Engineer: The surface this nanobody covers is mostly beta strand, with adjoining loops, on the bacterial small ribosomal subunit protein uS10.

Target sequence: MSQKIRIKLKSYDHMLLDKSAEKIVKAVKATGAMVCGPIPLPTHKRIFTVNRSTFVNKKSREQFELSSYKRLIDIYNASKQTVDALTKLEVSSGVEINVKL

Starting nanobody: QVQLQESGGGLVQAGGSLRLSCAASGSSVRGAPMGWYRQAPGKQRELVAVIISRRTKYADSVKGRFTISRDNAKNTVYLQMDSLRPEDTAVYYCNALSLSWDDIQYWGQGTQVTVSS

In silico complex, binder last:
């Protein structure tokens, strides 16, 4: 029975995210496992509103958009060496890694 | 668990300066978007400044007077407040957006800043 590992990555910085995903793919391939991805998942946006001290009936407000980016990596035929390689990887601050077995 | 600890508030004369600090603990907020909000009595909480990776954004009322910065090694965000005015008087709250998939926002307990004329 082959082991499937699913890795989900999240960051608010797409450059860090893609760099971390590439690092994972490279390390996993070096252990002989099969890799699918990184697959982009839907971007999630947050909106921040700054209130203006305007008395007149004017609805002009400053808004800031913040997007979170997500990637999916599926690993097939993972070995103990694959798991060891993943646990030794250093991931950039600002990137969240979630591993599903 | 994520904890945000603010410090640096106090009483200062108009025209003076204060530096607020927010130390964050927890792996899900390491490098996360962080910011400062403030709430004066009887007012809604308003965004003051936010830092996202290398980008910063400020409320118009504080541009040119306040500077947000980050020390990633300490996982600490700072708000340098210069040329303080009495209308800057408020409780200042630190905020972090979790990187975890639960999308939780974390808030500090707040630190009082009082600017006397």
């Amino acid at each position: 029975m082959s082991q499937k590992i699913r890795i989900k990555l999240k960051s608010y910085d797409h450059m860090l995210l893609d760099k971390s995903a590439e690092k994972i793919v490279k390390a996993v391939k070096a252990t002989g496992a099969m890799v699918c991805g990184p697959i982009p998942l839907p971007t999630h946006k947050r909106i921040f509103t700054v209130n203006r001290s305007t008395f007149v009936n004017k609805k002009s407000r400053e808004q800031f958009e913040l997007s979170s980016y997500k990637r999916l990596i599926d690993i097939y035929n993972a070995s103990k060496q694959t798991v060891d390689a993943l646990t030794k990887l250093e991931v950039s601050s600002g990137v969240e890694i979630n591993v599903k077995l | 668990q994520v904890q945000l600890q603010e410090s640096g508030g106090g009483l200062v004369q108009a025209g003076g300066s204060l530096r607020l600090s927010c130390a964050a603990s927890g792996s899900s907020v390491r490098g996360a978007p962080m910011g400062w909000y403030r709430q004066a009595p009887g007012k809604q909480r308003e965004l003051v400044a936010v830092i996202i990776s290398r980008r910063t954004k400020y409320a118009d009322s504080v541009k040119g007077r306040f500077t947000i910065s980050r020390d990633n090694a300490k996982n600490t965000v700072y708000l340098q407040m210069d040329s303080l005015r009495p209308e800057d008087t408020a409780v200042y709250y630190c905020n972090a957006l979790s990187l975890s998939w639960d999308d939780i926002q974390y808030w500090g307990q707040g630190t009082q800043v009082t600017v006397s004329s």

How do they meet?

Analyst: Nothing here is measured: structures and binding effects alike are computational predictions. Residues are numbered sequentially along each chain, without an antibody scheme. The binder's CDR3 lies along target Lys8 to Tyr12 and reaches Arg46, CDR1 meets Ser93 and Gly94, and CDR2 and the framework cover Phe64 and Leu66. Each variant is compared with the baseline, the best design so far.

Engineer: What do the binder swaps G31H, Y58N and W101G do together?

Analyst: Predicted affinity is lower, and the variant has no reliable placement. Binder Gly31 in CDR1 and Tyr58 in CDR2 only graze the target, whereas Trp101 in CDR3 rests on target Lys8, Leu9, Lys10 and Lys70. Losing that ring is a plausible cause, though it is not isolated.

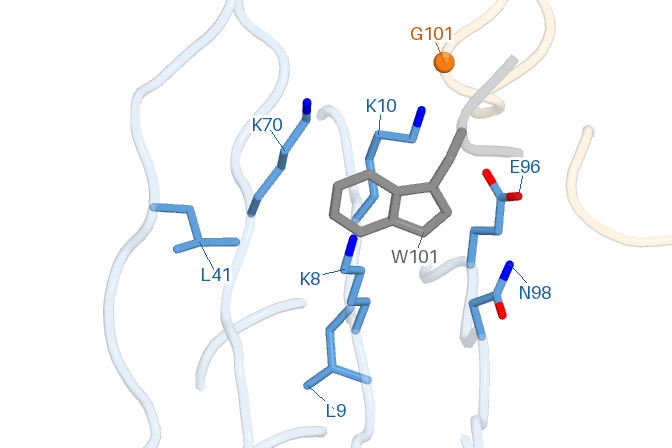
W101G near target Lys8, Leu9, Lys10 and Lys70, with the old side chain gray, the new one orange and target residues blue. In every panel, a dashed line is a polar contact in that particular model; a bond that most other predictions lack is treated as absent in the text.

Engineer: And R55K with S98R?

Analyst: The pair is inferior by the score, with no dependable pose. Binder Arg55 in CDR2 has no steady contact to lose, while Ser98 in CDR3 makes a backbone hydrogen bond with target Tyr12. A bulky arginine might disturb that stretch.

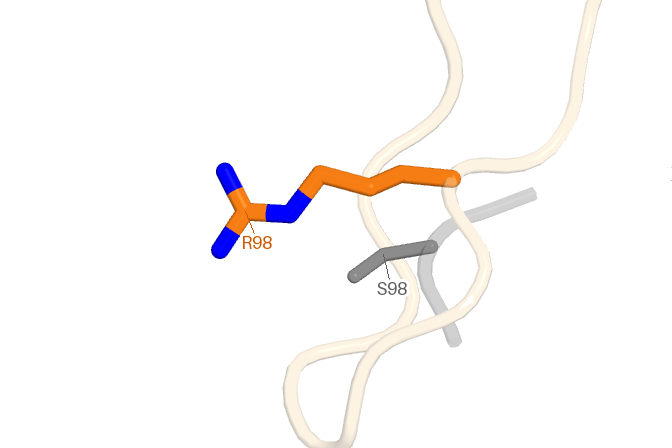
S98R, with no target residue close enough to draw.

Engineer: What about I52F in CDR2?

Analyst: Predicted affinity is about the same. The isoleucine touches target Leu66, and the larger ring adds Tyr12 and Asp13. However, binder Leu47 and Ser53 lose their packing against target Val50 and Asp13, so the changes may cancel. Ile52 stays.

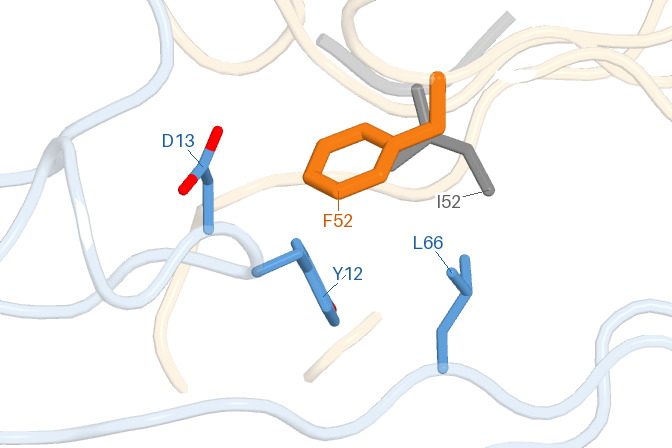
I52F beside target Tyr12, Asp13 and Leu66.

Engineer: Suppose L97V accompanies S98R in CDR3?

Analyst: This is expected to be a weaker binder, and its position is uncertain. Binder Leu97 lies against target Tyr12 and Arg46, which a shorter valine may struggle to reach. S98R now appears in two inferior variants, but never alone.

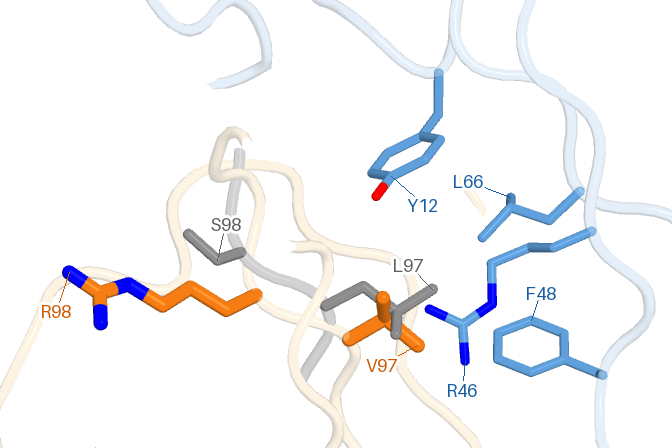
L97V and S98R with target Tyr12, Arg46, Phe48 and Leu66.

Engineer: How do S28G and D103E fare?

Analyst: The modelled interface improves, and both swaps enter the baseline. Binder position 28 in CDR1 just brushes target Glu96 either way. In CDR3, Glu103 keeps the aspartate's salt bridge to target Lys10 and backbone hydrogen bond to Arg46, adding packing on Lys10 and hydrogen bonds to His44 and Ser68. The extra methylene probably lets the acid reach more partners, although the pair shares the result.

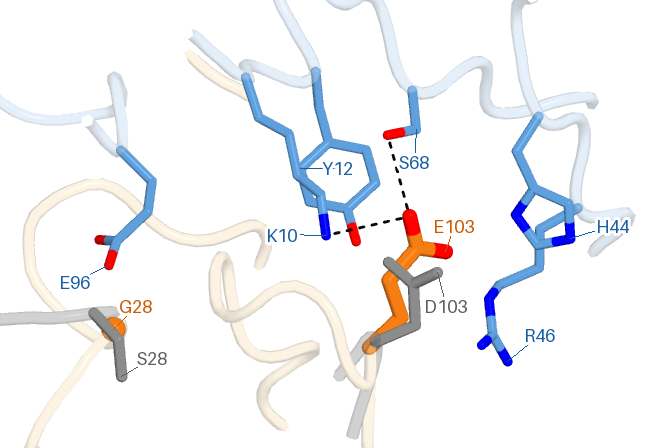
D103E and S28G with target Lys10, His44, Arg46, Ser68 and Glu96.

Engineer: What happens with R30G in CDR1?

Analyst: It is expected to reduce affinity. The backbone hydrogen bond to target Gly94 survives, but the arginine's packing against Ser93 and hydrogen bond to the Val91 backbone disappear. The side chain seems to help hold this edge of the site.

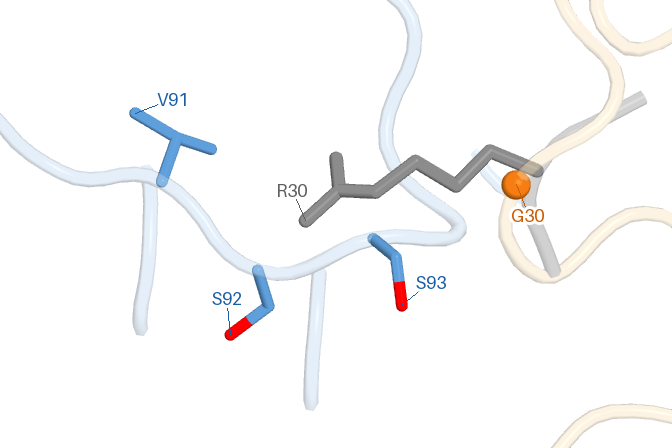
R30G near target Val91, Ser92 and Ser93.

Engineer: And G28A with G31R, in the same loop?

Analyst: The modelled interface deteriorates, leaving no trustworthy pose. The two glycines only skim target Glu96, Ser93 and Gly94, so lost contacts explain little. Added side chains might crowd the loop or restrict its shape.

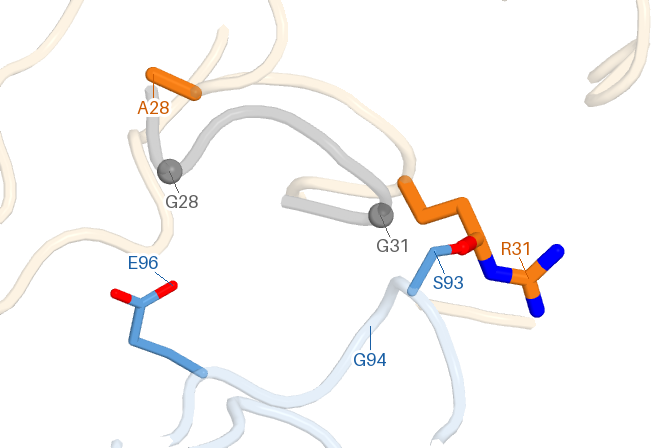
G31R and G28A with target Ser93, Gly94 and Glu96.

Engineer: What does K57P do in CDR2?

Analyst: The variant is level with the baseline by the score and is not kept. Lysine and proline both lie against target Phe64, suggesting that this contact uses the side chain's carbons and does not need the charge.

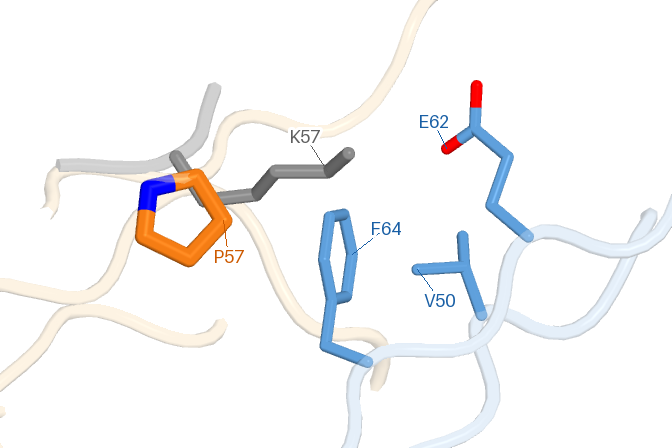
K57P near target Val50, Glu62 and Phe64.

Engineer: How about R30G, P33I and W101F together?

Analyst: Predicted affinity is lower. Binder Gly30 retains only a faint touch on target Ser93. Ile33 in CDR1 covers target Tyr12 and Leu66 as proline does, and Phe101 trades target Lys70 for Leu9 and Glu96. Some contacts form elsewhere, but binder Leu97 leaves target Tyr12, and binder Glu103 loses its backbone bond to target Arg46. R30G is unfavorable alone, so the other swaps cannot be judged here.

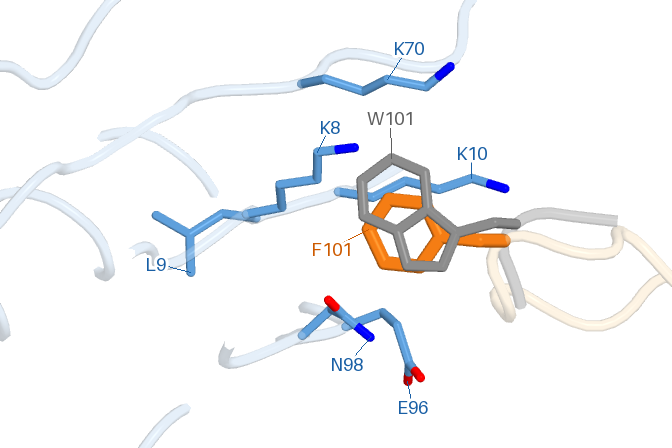
W101F among target Lys8, Leu9, Lys10, Lys70, Glu96 and Asn98.

Engineer: What about P33I and K57P with L99N?

Analyst: This is expected to be a stronger binder and becomes the baseline. Binder positions 33 and 57 keep their partners. In CDR3, Asn99 preserves leucine's contact with target Tyr12 and backbone bond to Lys10, while adding hydrogen bonds to Lys10 and the Gly94 backbone. An amide plausibly suits these polar groups, but none of the swaps earns sole credit. Binder Ile52 and Arg54 also gain target Phe48 and Met15, while binder Arg30 and Ser100 each lose a backbone bond.

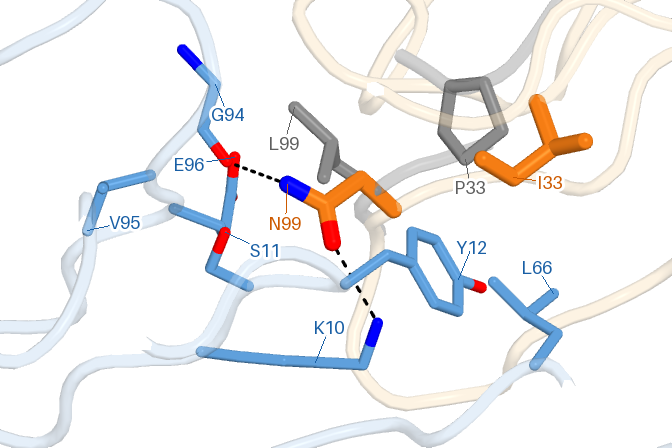
L99N and P33I with target Lys10, Tyr12, Leu66 and Gly94.

Engineer: And S100Y in CDR3?

Analyst: It is inferior by the score. The serine hardly meets target Lys10, while tyrosine settles against Glu96. That new contact does not explain the decline; perhaps the loop accommodates a bulky residue poorly here.

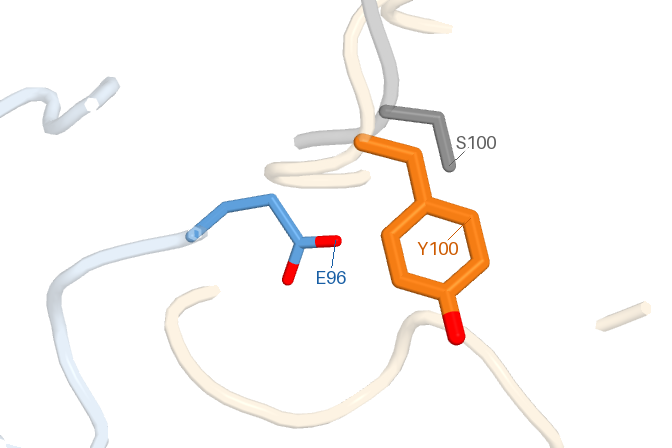
S100Y beside target Glu96.

Engineer: What comes of P57G?

Analyst: Predicted affinity is lower. Glycine scarcely reaches target Phe64, and binder Ile52 loses target Phe48. Since lysine and proline perform alike here, having a side chain against the aromatic ring seems to be what matters.

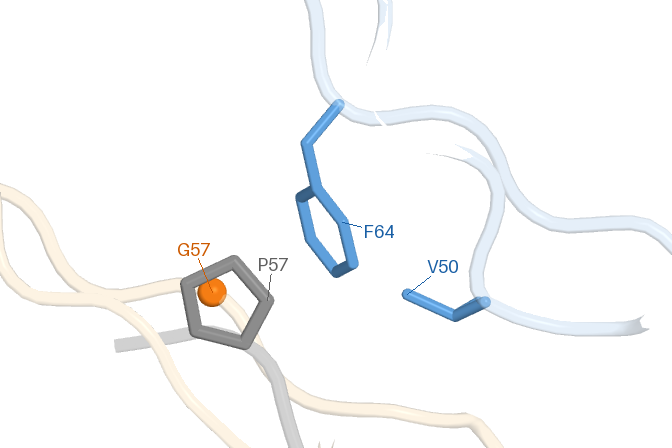
P57G near target Val50 and Phe64.

Engineer: And P57N combined with E103R?

Analyst: The modelled interface deteriorates sharply, with no credible placement. In the baseline, binder Glu103 forms salt bridges with target Lys10 and Arg46, so arginine would put a positive charge among positive partners. Repulsion is a likely cause, though replacing the proline against target Phe64 may contribute.

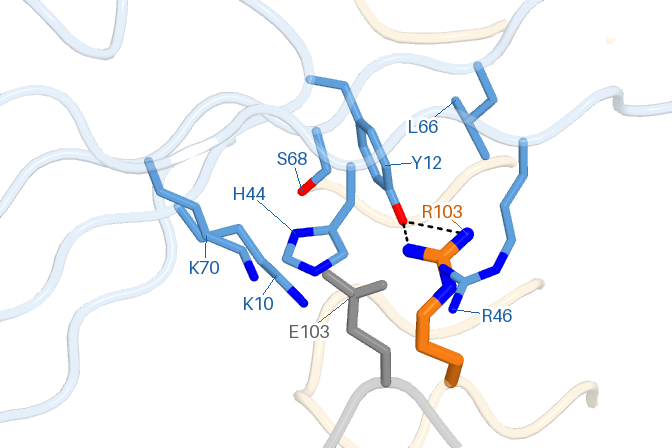
E103R among target Lys10, His44, Arg46, Ser68 and Lys70.

Engineer: What does W101F do alone?

Analyst: It is superior by the score and joins the baseline. Like tryptophan, phenylalanine rests on target Lys8, Leu9 and Lys10, but it exchanges Lys70 for Glu96, Ile97 and Asn98. The smaller ring appears to fit better across the two strands. The predicted gain comes despite binder Lys63 moving near the similarly charged target Arg52.

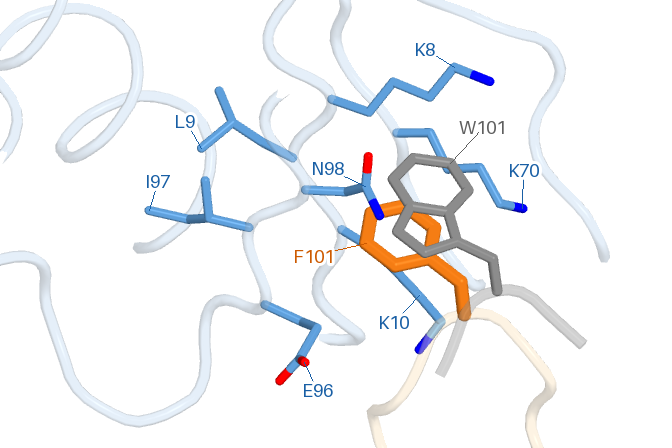
W101F with target Lys8 to Lys10, Lys70 and Glu96 to Asn98.

Engineer: How does R55S compare?

Analyst: Predicted affinity is essentially unchanged, so Arg55 stays. Serine gives up most of the arginine's contact with target Phe64, while binder Lys63 no longer sits near target Arg52. These effects may offset each other, or both may be minor.

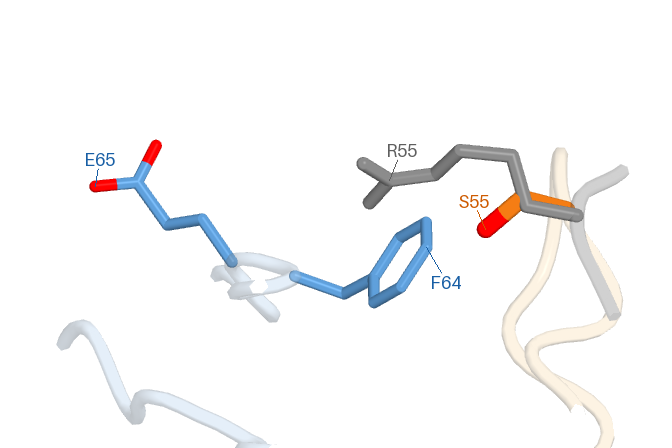
R55S near target Phe64 and Glu65.

Engineer: And reverting with G28S?

Analyst: The modelled interface holds steady, and Gly28 remains. Serine adds a hydrogen bond to target Glu96, and binder Leu47 meets target Phe48, without a clear benefit. This suggests that D103E drives the earlier gain, although the baseline has since changed.

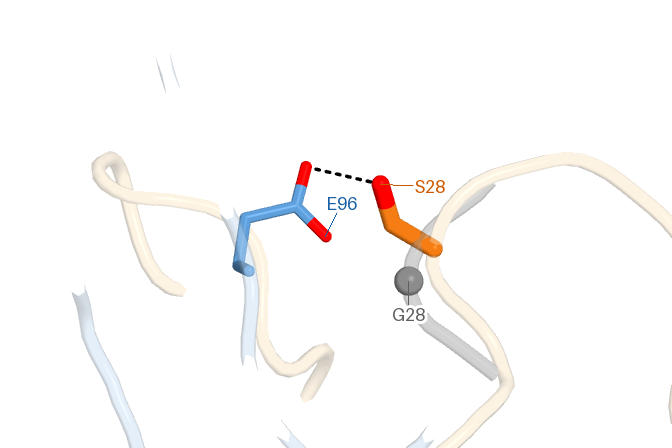
G28S beside target Glu96.

Engineer: What about R30Y, G31I and S100L?

Analyst: This is expected to be a much weaker binder, and no convincing pose emerges. It replaces the arginine against target Ser93 and enlarges two small binder residues that lightly touch target Tyr12, Gly94, Lys10 and Glu96. Crowding would fit the other results at positions 31 and 100, but the cause is unresolved.

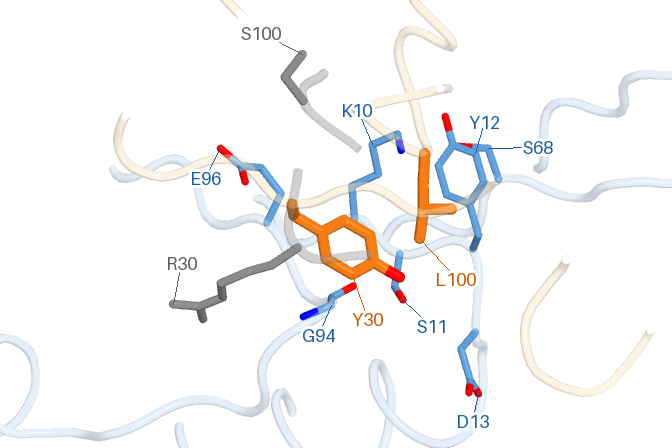
S100L and R30Y, overlaid on the earlier design's pose, with target Lys10, Tyr12, Gly94 and Glu96.

Engineer: And R30N, L97S and F101L?

Analyst: Predicted affinity is far lower, and the binder's position is unclear. Three side chains that rest on the target shrink at once: Arg30 against target Ser93, Leu97 against target Tyr12 and Arg46, and Phe101 across the strands. Lost packing is a reasonable inference, but it cannot be divided among them.

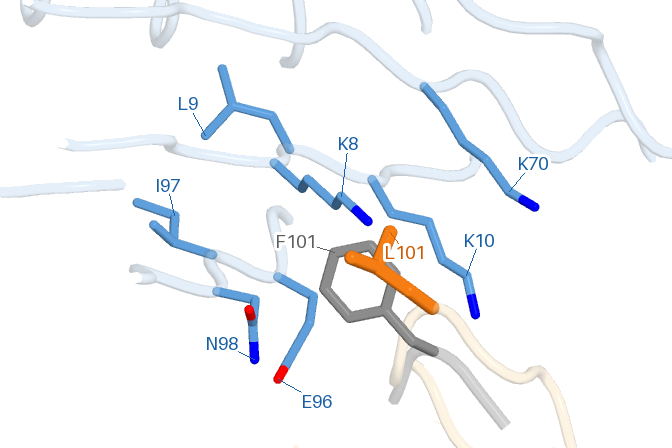
F101L with target Lys8 to Lys10, Lys70 and Glu96 to Asn98.

Engineer: Which design is best overall?

Analyst: The baseline carrying S28G, P33I, K57P, L99N, W101F and D103E. It is far superior to the start by the score, although its predicted interface has only moderate confidence.

Final sequence: QVQLQESGGGLVQAGGSLRLSCAASGSGVRGAIMGWYRQAPGKQRELVAVIISRRTPYADSVKGRFTISRDNAKNTVYLQMDSLRPEDTAVYYCNALSNSFDEIQYWGQGTQVTVSS

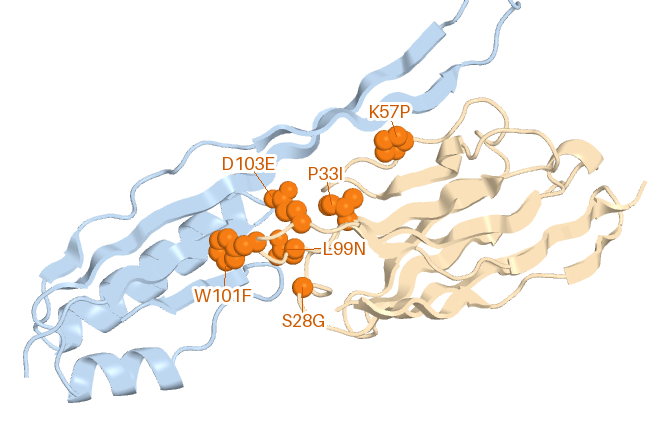
The whole final complex, with the target pale blue, the binder pale orange and side chains that differ from the start as orange spheres.

Engineer: What does this target want from a binder?

Analyst: The predictions favor a CDR3 that combines packing with polar bonds. Phenylalanine at binder position 101 spans the strands around target Leu9 and Ile97, and glutamate at 103 pairs with target Lys10 and Arg46. Binder Leu97 covers target Tyr12, while binder Asn99 bonds to target Lys10 and Gly94, though neither is tested alone. Around this core, the models favor binder Arg30 against target Ser93, a nonpolar residue at binder 33 against target Tyr12 and Leu66, and proline or lysine at binder 57 against target Phe64.

They argue against glycine at binder 30 or 57 and bulk at 100. On the evidence of combined swaps only, they also disfavor a positive charge at 103, large residues at 31 or 98, shortening 97 and removing the ring at 101.